Q: The target is an archaeal exosome subunit: MADKLEVTVEIIAHATEDVEKILDSFFELFNIPKDEFSRQNLTGHFDNPITLLRAKIKKKDAKSFLEKLVSKIPKDEFEALIDDIENRLQDSTLHLRFGKQEMIRGKMIQEEKDAIKFKIVTPAYNKKDTVKNYVTLLTGKSK

The starting design is a 70-residue minibinder: QSKADRLYELLLDGLSNKEPSIKFFQEANEYLKTEDFDKLKELHESFYKEYPKYRNINESAYERFKKILQ

How does it sit on the target?

A: It has no reliable placement, so there are no contacts to describe. Every structure here is modeled, and every effect on binding is a prediction rather than a measurement.

Q: Call the best design so far the template. What does A4→I + K53→E do, in the binder's helices 1 and 4?

A: Neither original residue has a defined partner. The pair is predicted to boost binding, and this design becomes the template. I4 rests against target H45, while E53 makes no lasting contact. A larger nonpolar surface against the histidine ring may help, though neither mutation is isolated.

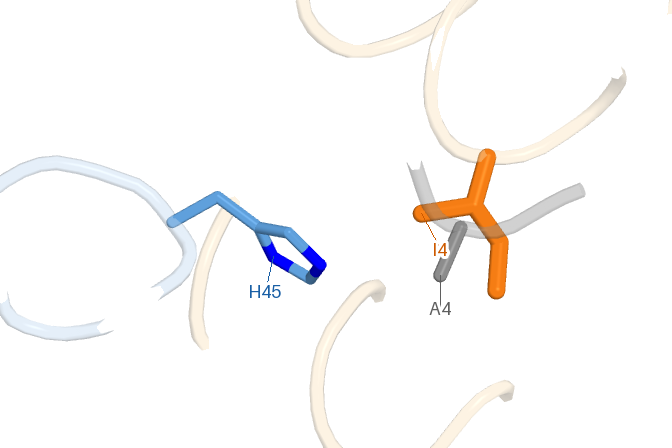
Binder A4→I near target H45, with the old side chain gray, the new one orange and target residues blue. In every panel, a dashed line is a polar contact in that particular model; the discussion ignores those that don't recur across predictions.

Q: What about N56→K in helix 4?

A: The backbone of N56 hydrogen-bonds to target Q90. Lysine is expected to hurt on this template, which stays as it is. The binder's placement becomes uncertain, and the old contact doesn't explain why.

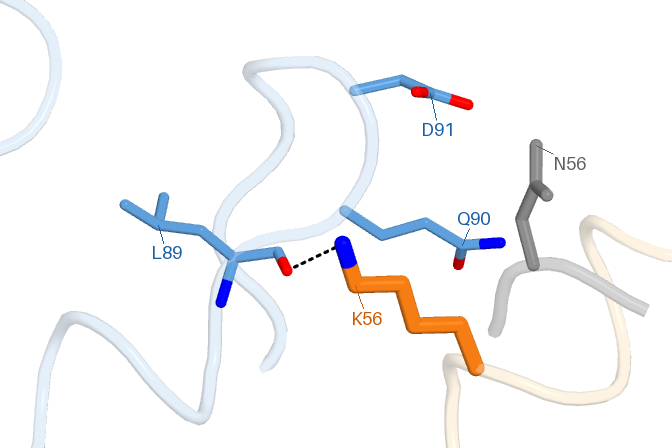
Binder N56→K near target L89, Q90 and D91.

Q: And L15→W + R55→N?

A: L15, in a binder loop, lies against target I12 and L52, while R55 in helix 4 grazes target Q90. This design is expected to be a much weaker binder, and it has no dependable pose. Tryptophan may be too bulky for that nonpolar patch, but R55→N could contribute.

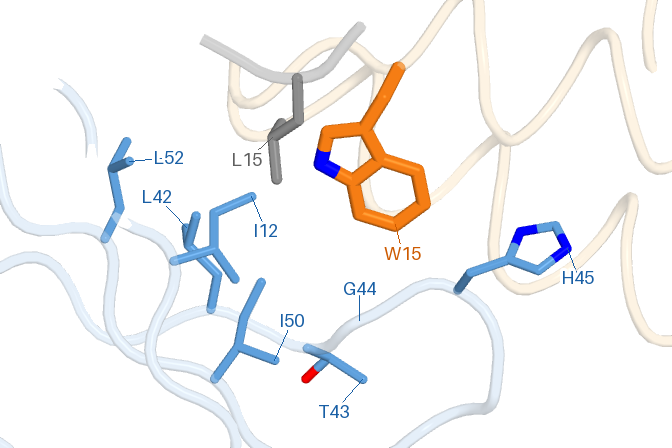
Binder L15→W among target residues including I12, I50 and L52.

Q: What happens with N17→S in the same loop?

A: N17 sits against target L52 and R54. Predicted binding is about unchanged, so the template keeps asparagine. Serine holds both contacts and adds hydrogen bonds to target E10 and R54. Elsewhere, target R97 gains a hydrogen bond to the backbone of binder I57 but loses its salt bridge with binder D13, so gains and losses may cancel.

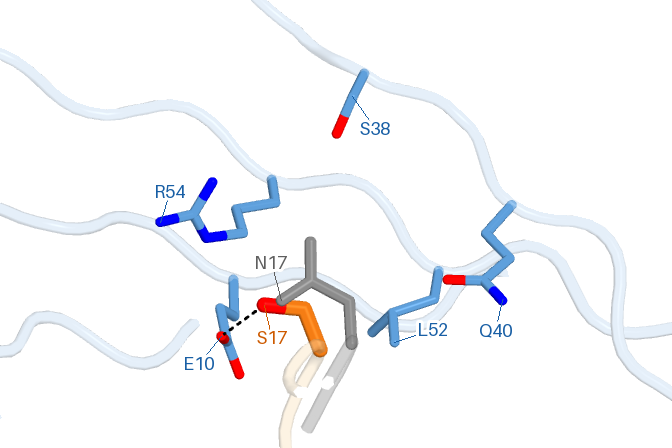
Binder N17→S near target E10, L52 and R54.

Q: How does E9→M + L32→F fare?

A: E9 in helix 1 forms a salt bridge with target K113, and L32 in helix 2 brushes target H45. The pair is predicted to diminish binding sharply. No clear pose remains, so the lost charge and the added bulk are both possible causes.

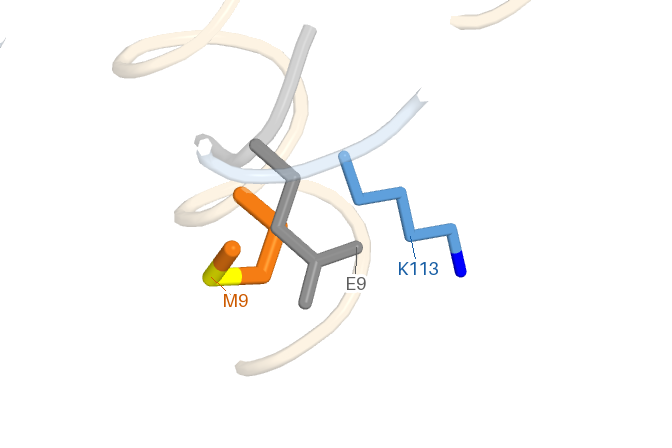
Binder E9→M beside target K113.

Q: What about Y8→W + L15→K?

A: Y8 in helix 1 lies over target G44 and H45 and hydrogen-bonds to the H45 backbone. Binder L15 meets target I12 and L52. These mutations are expected to hurt, and they leave the pose unresolved. A larger ring may fit poorly, or lysine's charge may be unwelcome on nonpolar side chains.

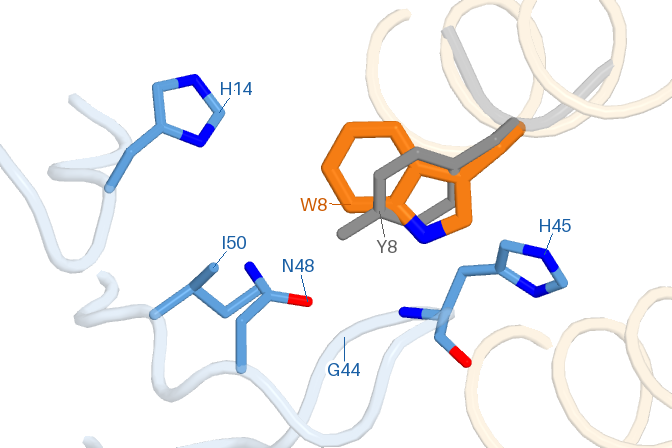
Binder Y8→W, overlaid on the template's pose, near target G44, H45 and N48.

Q: And K18→W in the loop?

A: K18 sits near target R54, another positive charge. The mutation is expected to make little difference and isn't kept. Tryptophan finds no steady partner, although binder S16 gains a hydrogen bond to target E10. Simply removing the repulsion appears insufficient.

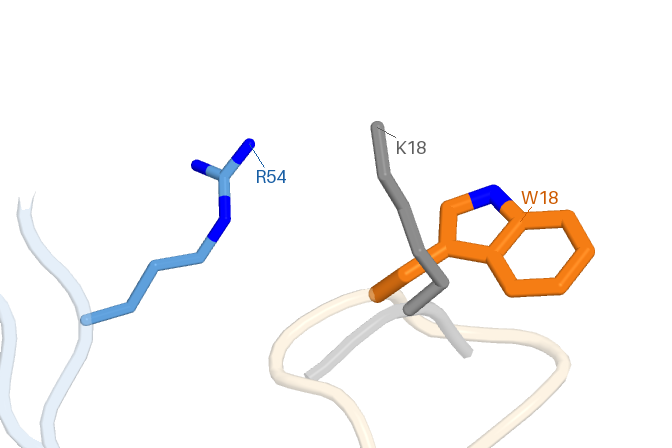
Binder K18→W beside target R54.

Q: What does D5→Y + F25→A do?

A: D5 in helix 1 only skims target F46, whereas F25 in helix 2 covers target L42, G44 and I50. A much weaker binder is expected, with no trustworthy placement. Stripping the phenyl ring from a nonpolar surface is a plausible cause, though the tyrosine may share responsibility.

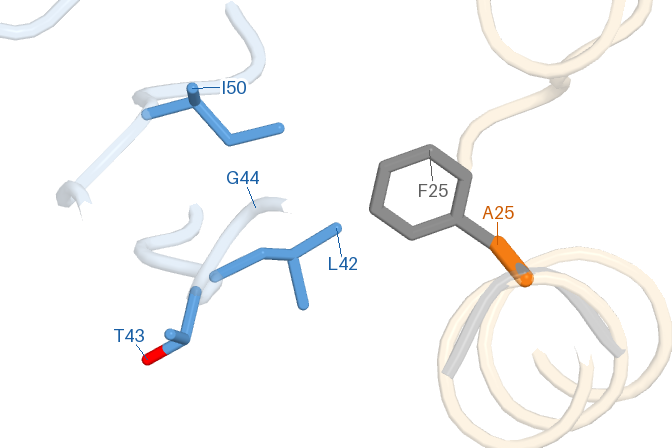
Binder F25→A, overlaid on the template's pose, near target L42, G44 and I50.

Q: How about N29→H + E59→R?

A: N29 in helix 2 leans on target H45, and E59 in helix 4 has no consistent partner. The combination is predicted to diminish binding. Its pose is uncertain, so crowding near target H45 can't be distinguished from an effect of the charge reversal.

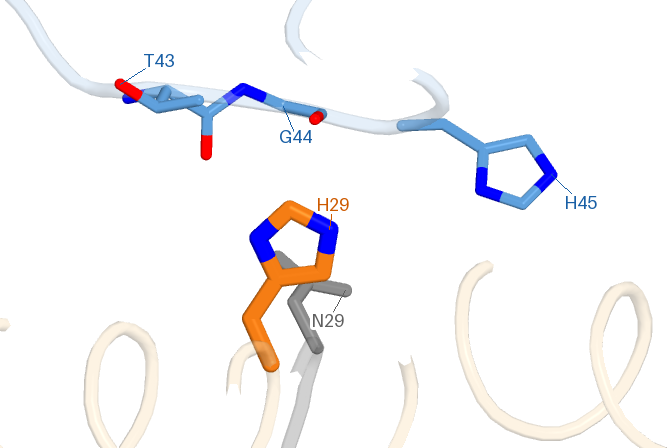
Binder N29→H near target T43, G44 and H45.

Q: What about N17→S + N56→K?

A: In the template, N17 touches target L52 and R54, and the N56 backbone hydrogen-bonds to target Q90. Together the mutations are predicted to boost binding greatly, and both enter the template. S17 keeps those neighbors and hydrogen-bonds to target E10 and R54, also reaching E10 through its backbone. K56 lies along target Q90 and hydrogen-bonds to the backbone of target L89.

Binder D13 trades its salt bridge with target R97 for backbone-mediated hydrogen bonds with R97 and D114. Binder Y8 gains a hydrogen bond to target N48, while binder L15 and F25 lose some packing. Since serine alone is neutral and lysine alone unfavorable, the two seem to cooperate, perhaps by settling the binder in a slightly different position.

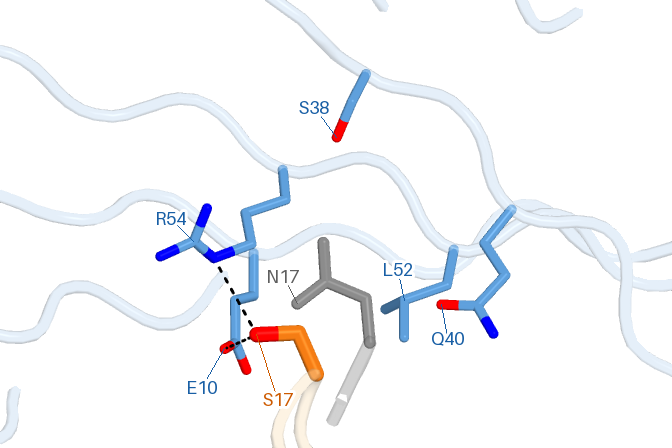
Binder N17→S with target E10, S38, Q40, L52 and R54.

Q: And D13→E in helix 1?

A: D13 hydrogen-bonds through its backbone to target R97 and K117, and also bonds to the backbone of target D114. Binding is predicted to stay level, so aspartate remains. E13 keeps only the K117 bond but settles against target K113, which may compensate.

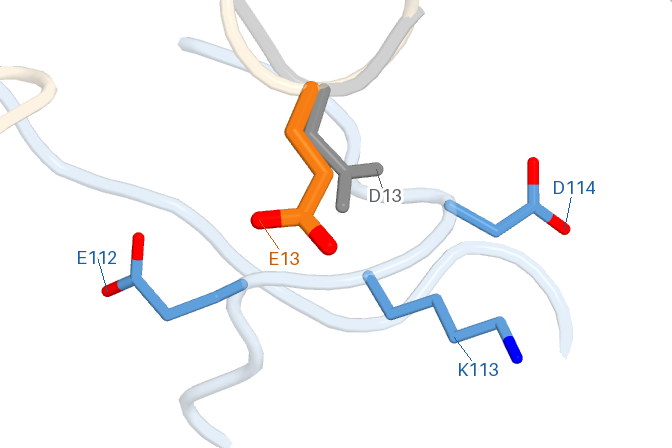
Binder D13→E near target E112, K113 and D114.

Q: What does F25→S do?

A: F25 now rests on target I50. Serine is expected to hurt. It makes no stable contact, and binder N29 slips off target H45, among other shifts. As the alanine design also suggests, this position seems to need a large nonpolar side chain to reach the target's strands.

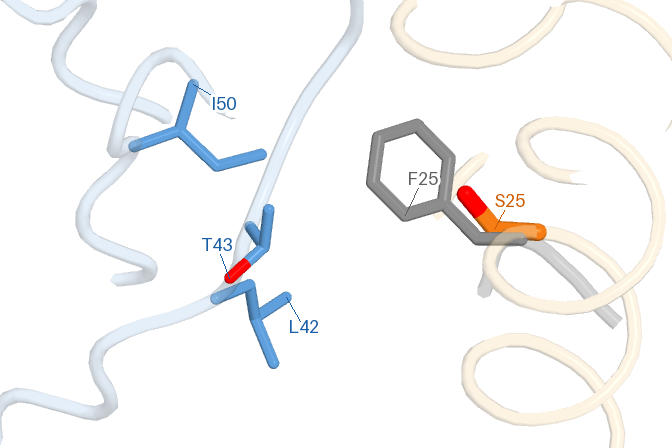
Binder F25→S near target L42, T43 and I50.

Q: How about E9→D?

A: E9 pairs with the positive charge of target K113. The mutation is expected to be roughly neutral and isn't adopted. The shorter aspartate hardly reaches that lysine, suggesting the salt bridge matters little in this template.

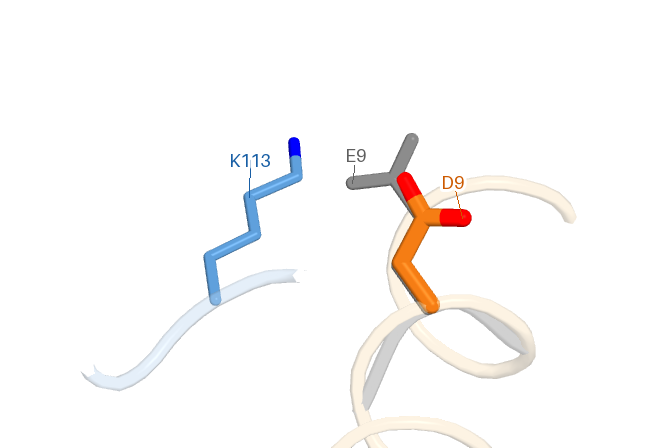
Binder E9→D beside target K113.

Q: What happens with Y8→E?

A: Y8 covers target G44 and H45 and hydrogen-bonds to target N48. This design is expected to be a stronger binder and becomes the template. E8 preserves the packing and hydrogen-bonds to target H45, as binder D5 now does too. Binder L12 picks up target I50, binder F25 moves from there to target L42, and binder L15 leaves target I12. Carboxylates accept hydrogen bonds well, which probably suits the histidine.

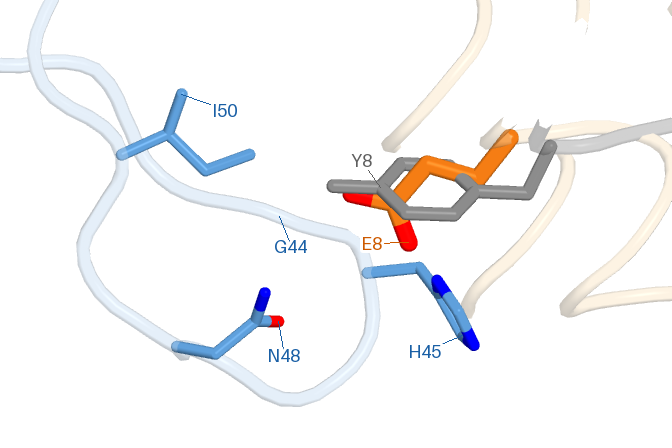
Binder Y8→E near target G44, H45, N48 and I50.

Q: And E53→G in helix 4?

A: E53 now lies against target Q90. Little change in binding is predicted, and the template keeps glutamate. Glycine makes only a glancing contact there, so this side chain apparently contributes little.

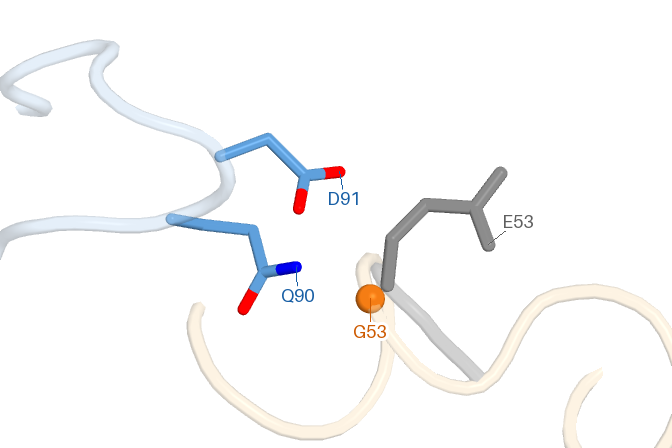
Binder E53→G near target Q90 and D91.

Q: What about K18→D?

A: In this template, K18 just grazes target K119. Aspartate is predicted to boost binding and is carried forward. D18 forms a salt bridge with that lysine, and binder K56 gains a hydrogen bond to the backbone of target E86. Given the neutral result for tryptophan on an earlier template, supplying an opposite charge likely matters more than removing the positive one.

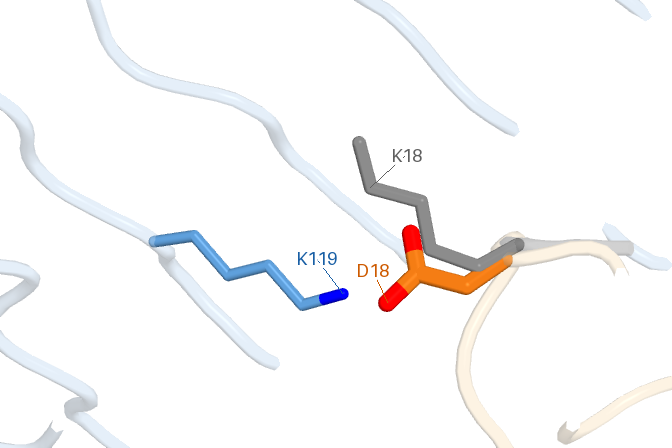
Binder K18→D beside target K119.

Q: How does D5→E + L32→K fare?

A: D5 hydrogen-bonds to target H45, which L32 touches lightly. A weaker binder is expected, so the template stands. E5 lies against target F46 instead, and K32 moves onto H45. Binder E8 loses its hydrogen bond to that histidine, and binder E8 and N29 both lose contact with target G44. Disturbing this network may outweigh packing gained elsewhere, though either mutation could be responsible.

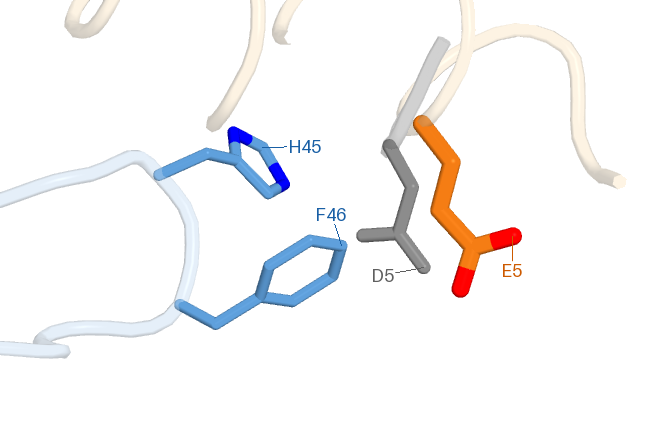
Binder D5→E near target H45 and F46.

Q: And L12→A + N58→W?

A: L12 in helix 1 nestles against target I12 and I50, and N58 in helix 4 hydrogen-bonds to target R97. The pair is expected to hurt badly. Alanine scarcely reaches target I12, H14 and K117, while tryptophan lies against target R97 and E112 without the hydrogen bond. Binder K56 loses target E86 and N87, and binder I57 loses its backbone bond to R97. Both lost nonpolar packing and a disturbed helix 4 could contribute.

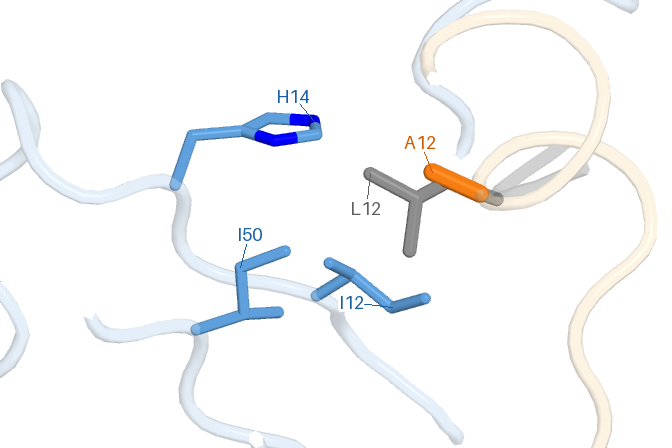
Binder L12→A near target I12, H14 and I50.

Q: Which design comes out best overall?

A: It carries A4→I + Y8→E + N17→S + K18→D + K53→E + N56→K, with this sequence: QSKIDRLEELLLDGLSSDEPSIKFFQEANEYLKTEDFDKLKELHESFYKEYPEYRKINESAYERFKKILQ

It is expected to be a much stronger binder than the start, and its interface is modeled with confidence.

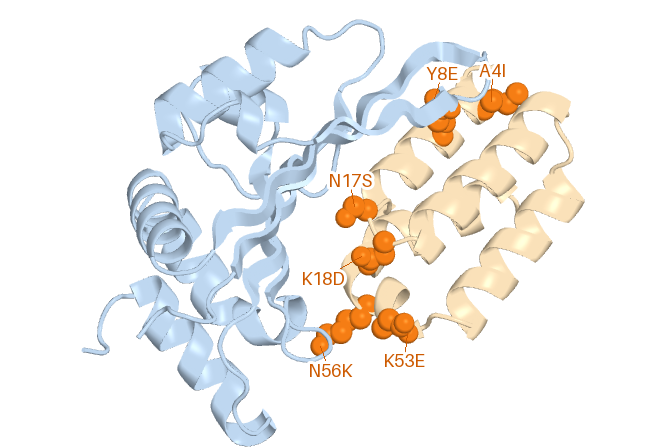
The whole final complex, with the target pale blue, the binder pale orange and side chains that differ from the start as orange spheres.

Q: What does this target want from a binder?

A: The predictions favor surrounding target H45 with packing and hydrogen bonds: nonpolar I4, acidic D5 and E8, and N29 and K33 from the binder, the last also forming a salt bridge with target D47. Nearby, target I12, I50 and L42 suit large nonpolar side chains like binder L12 and F25.

In the binder's loop, they favor a small hydroxyl at 17 for target E10 and R54, and an acid at 18 for target K119, while the backbones of binder D13 and L15 hold target K117. In helix 4, lysine at 56 reaches the target backbone at E86 and L89, but is favored only alongside S17. Binder I57 and N58 hydrogen-bond to target R97.

Binder positions 9, 13 and 53 tolerate the single mutations examined. The predictions argue against shrinking binder F25. Less certainly, because those mutations come in pairs, they also argue against shrinking binder L12, putting bulk or charge at 15, enlarging 58, or disturbing the hydrogen bonds around target H45.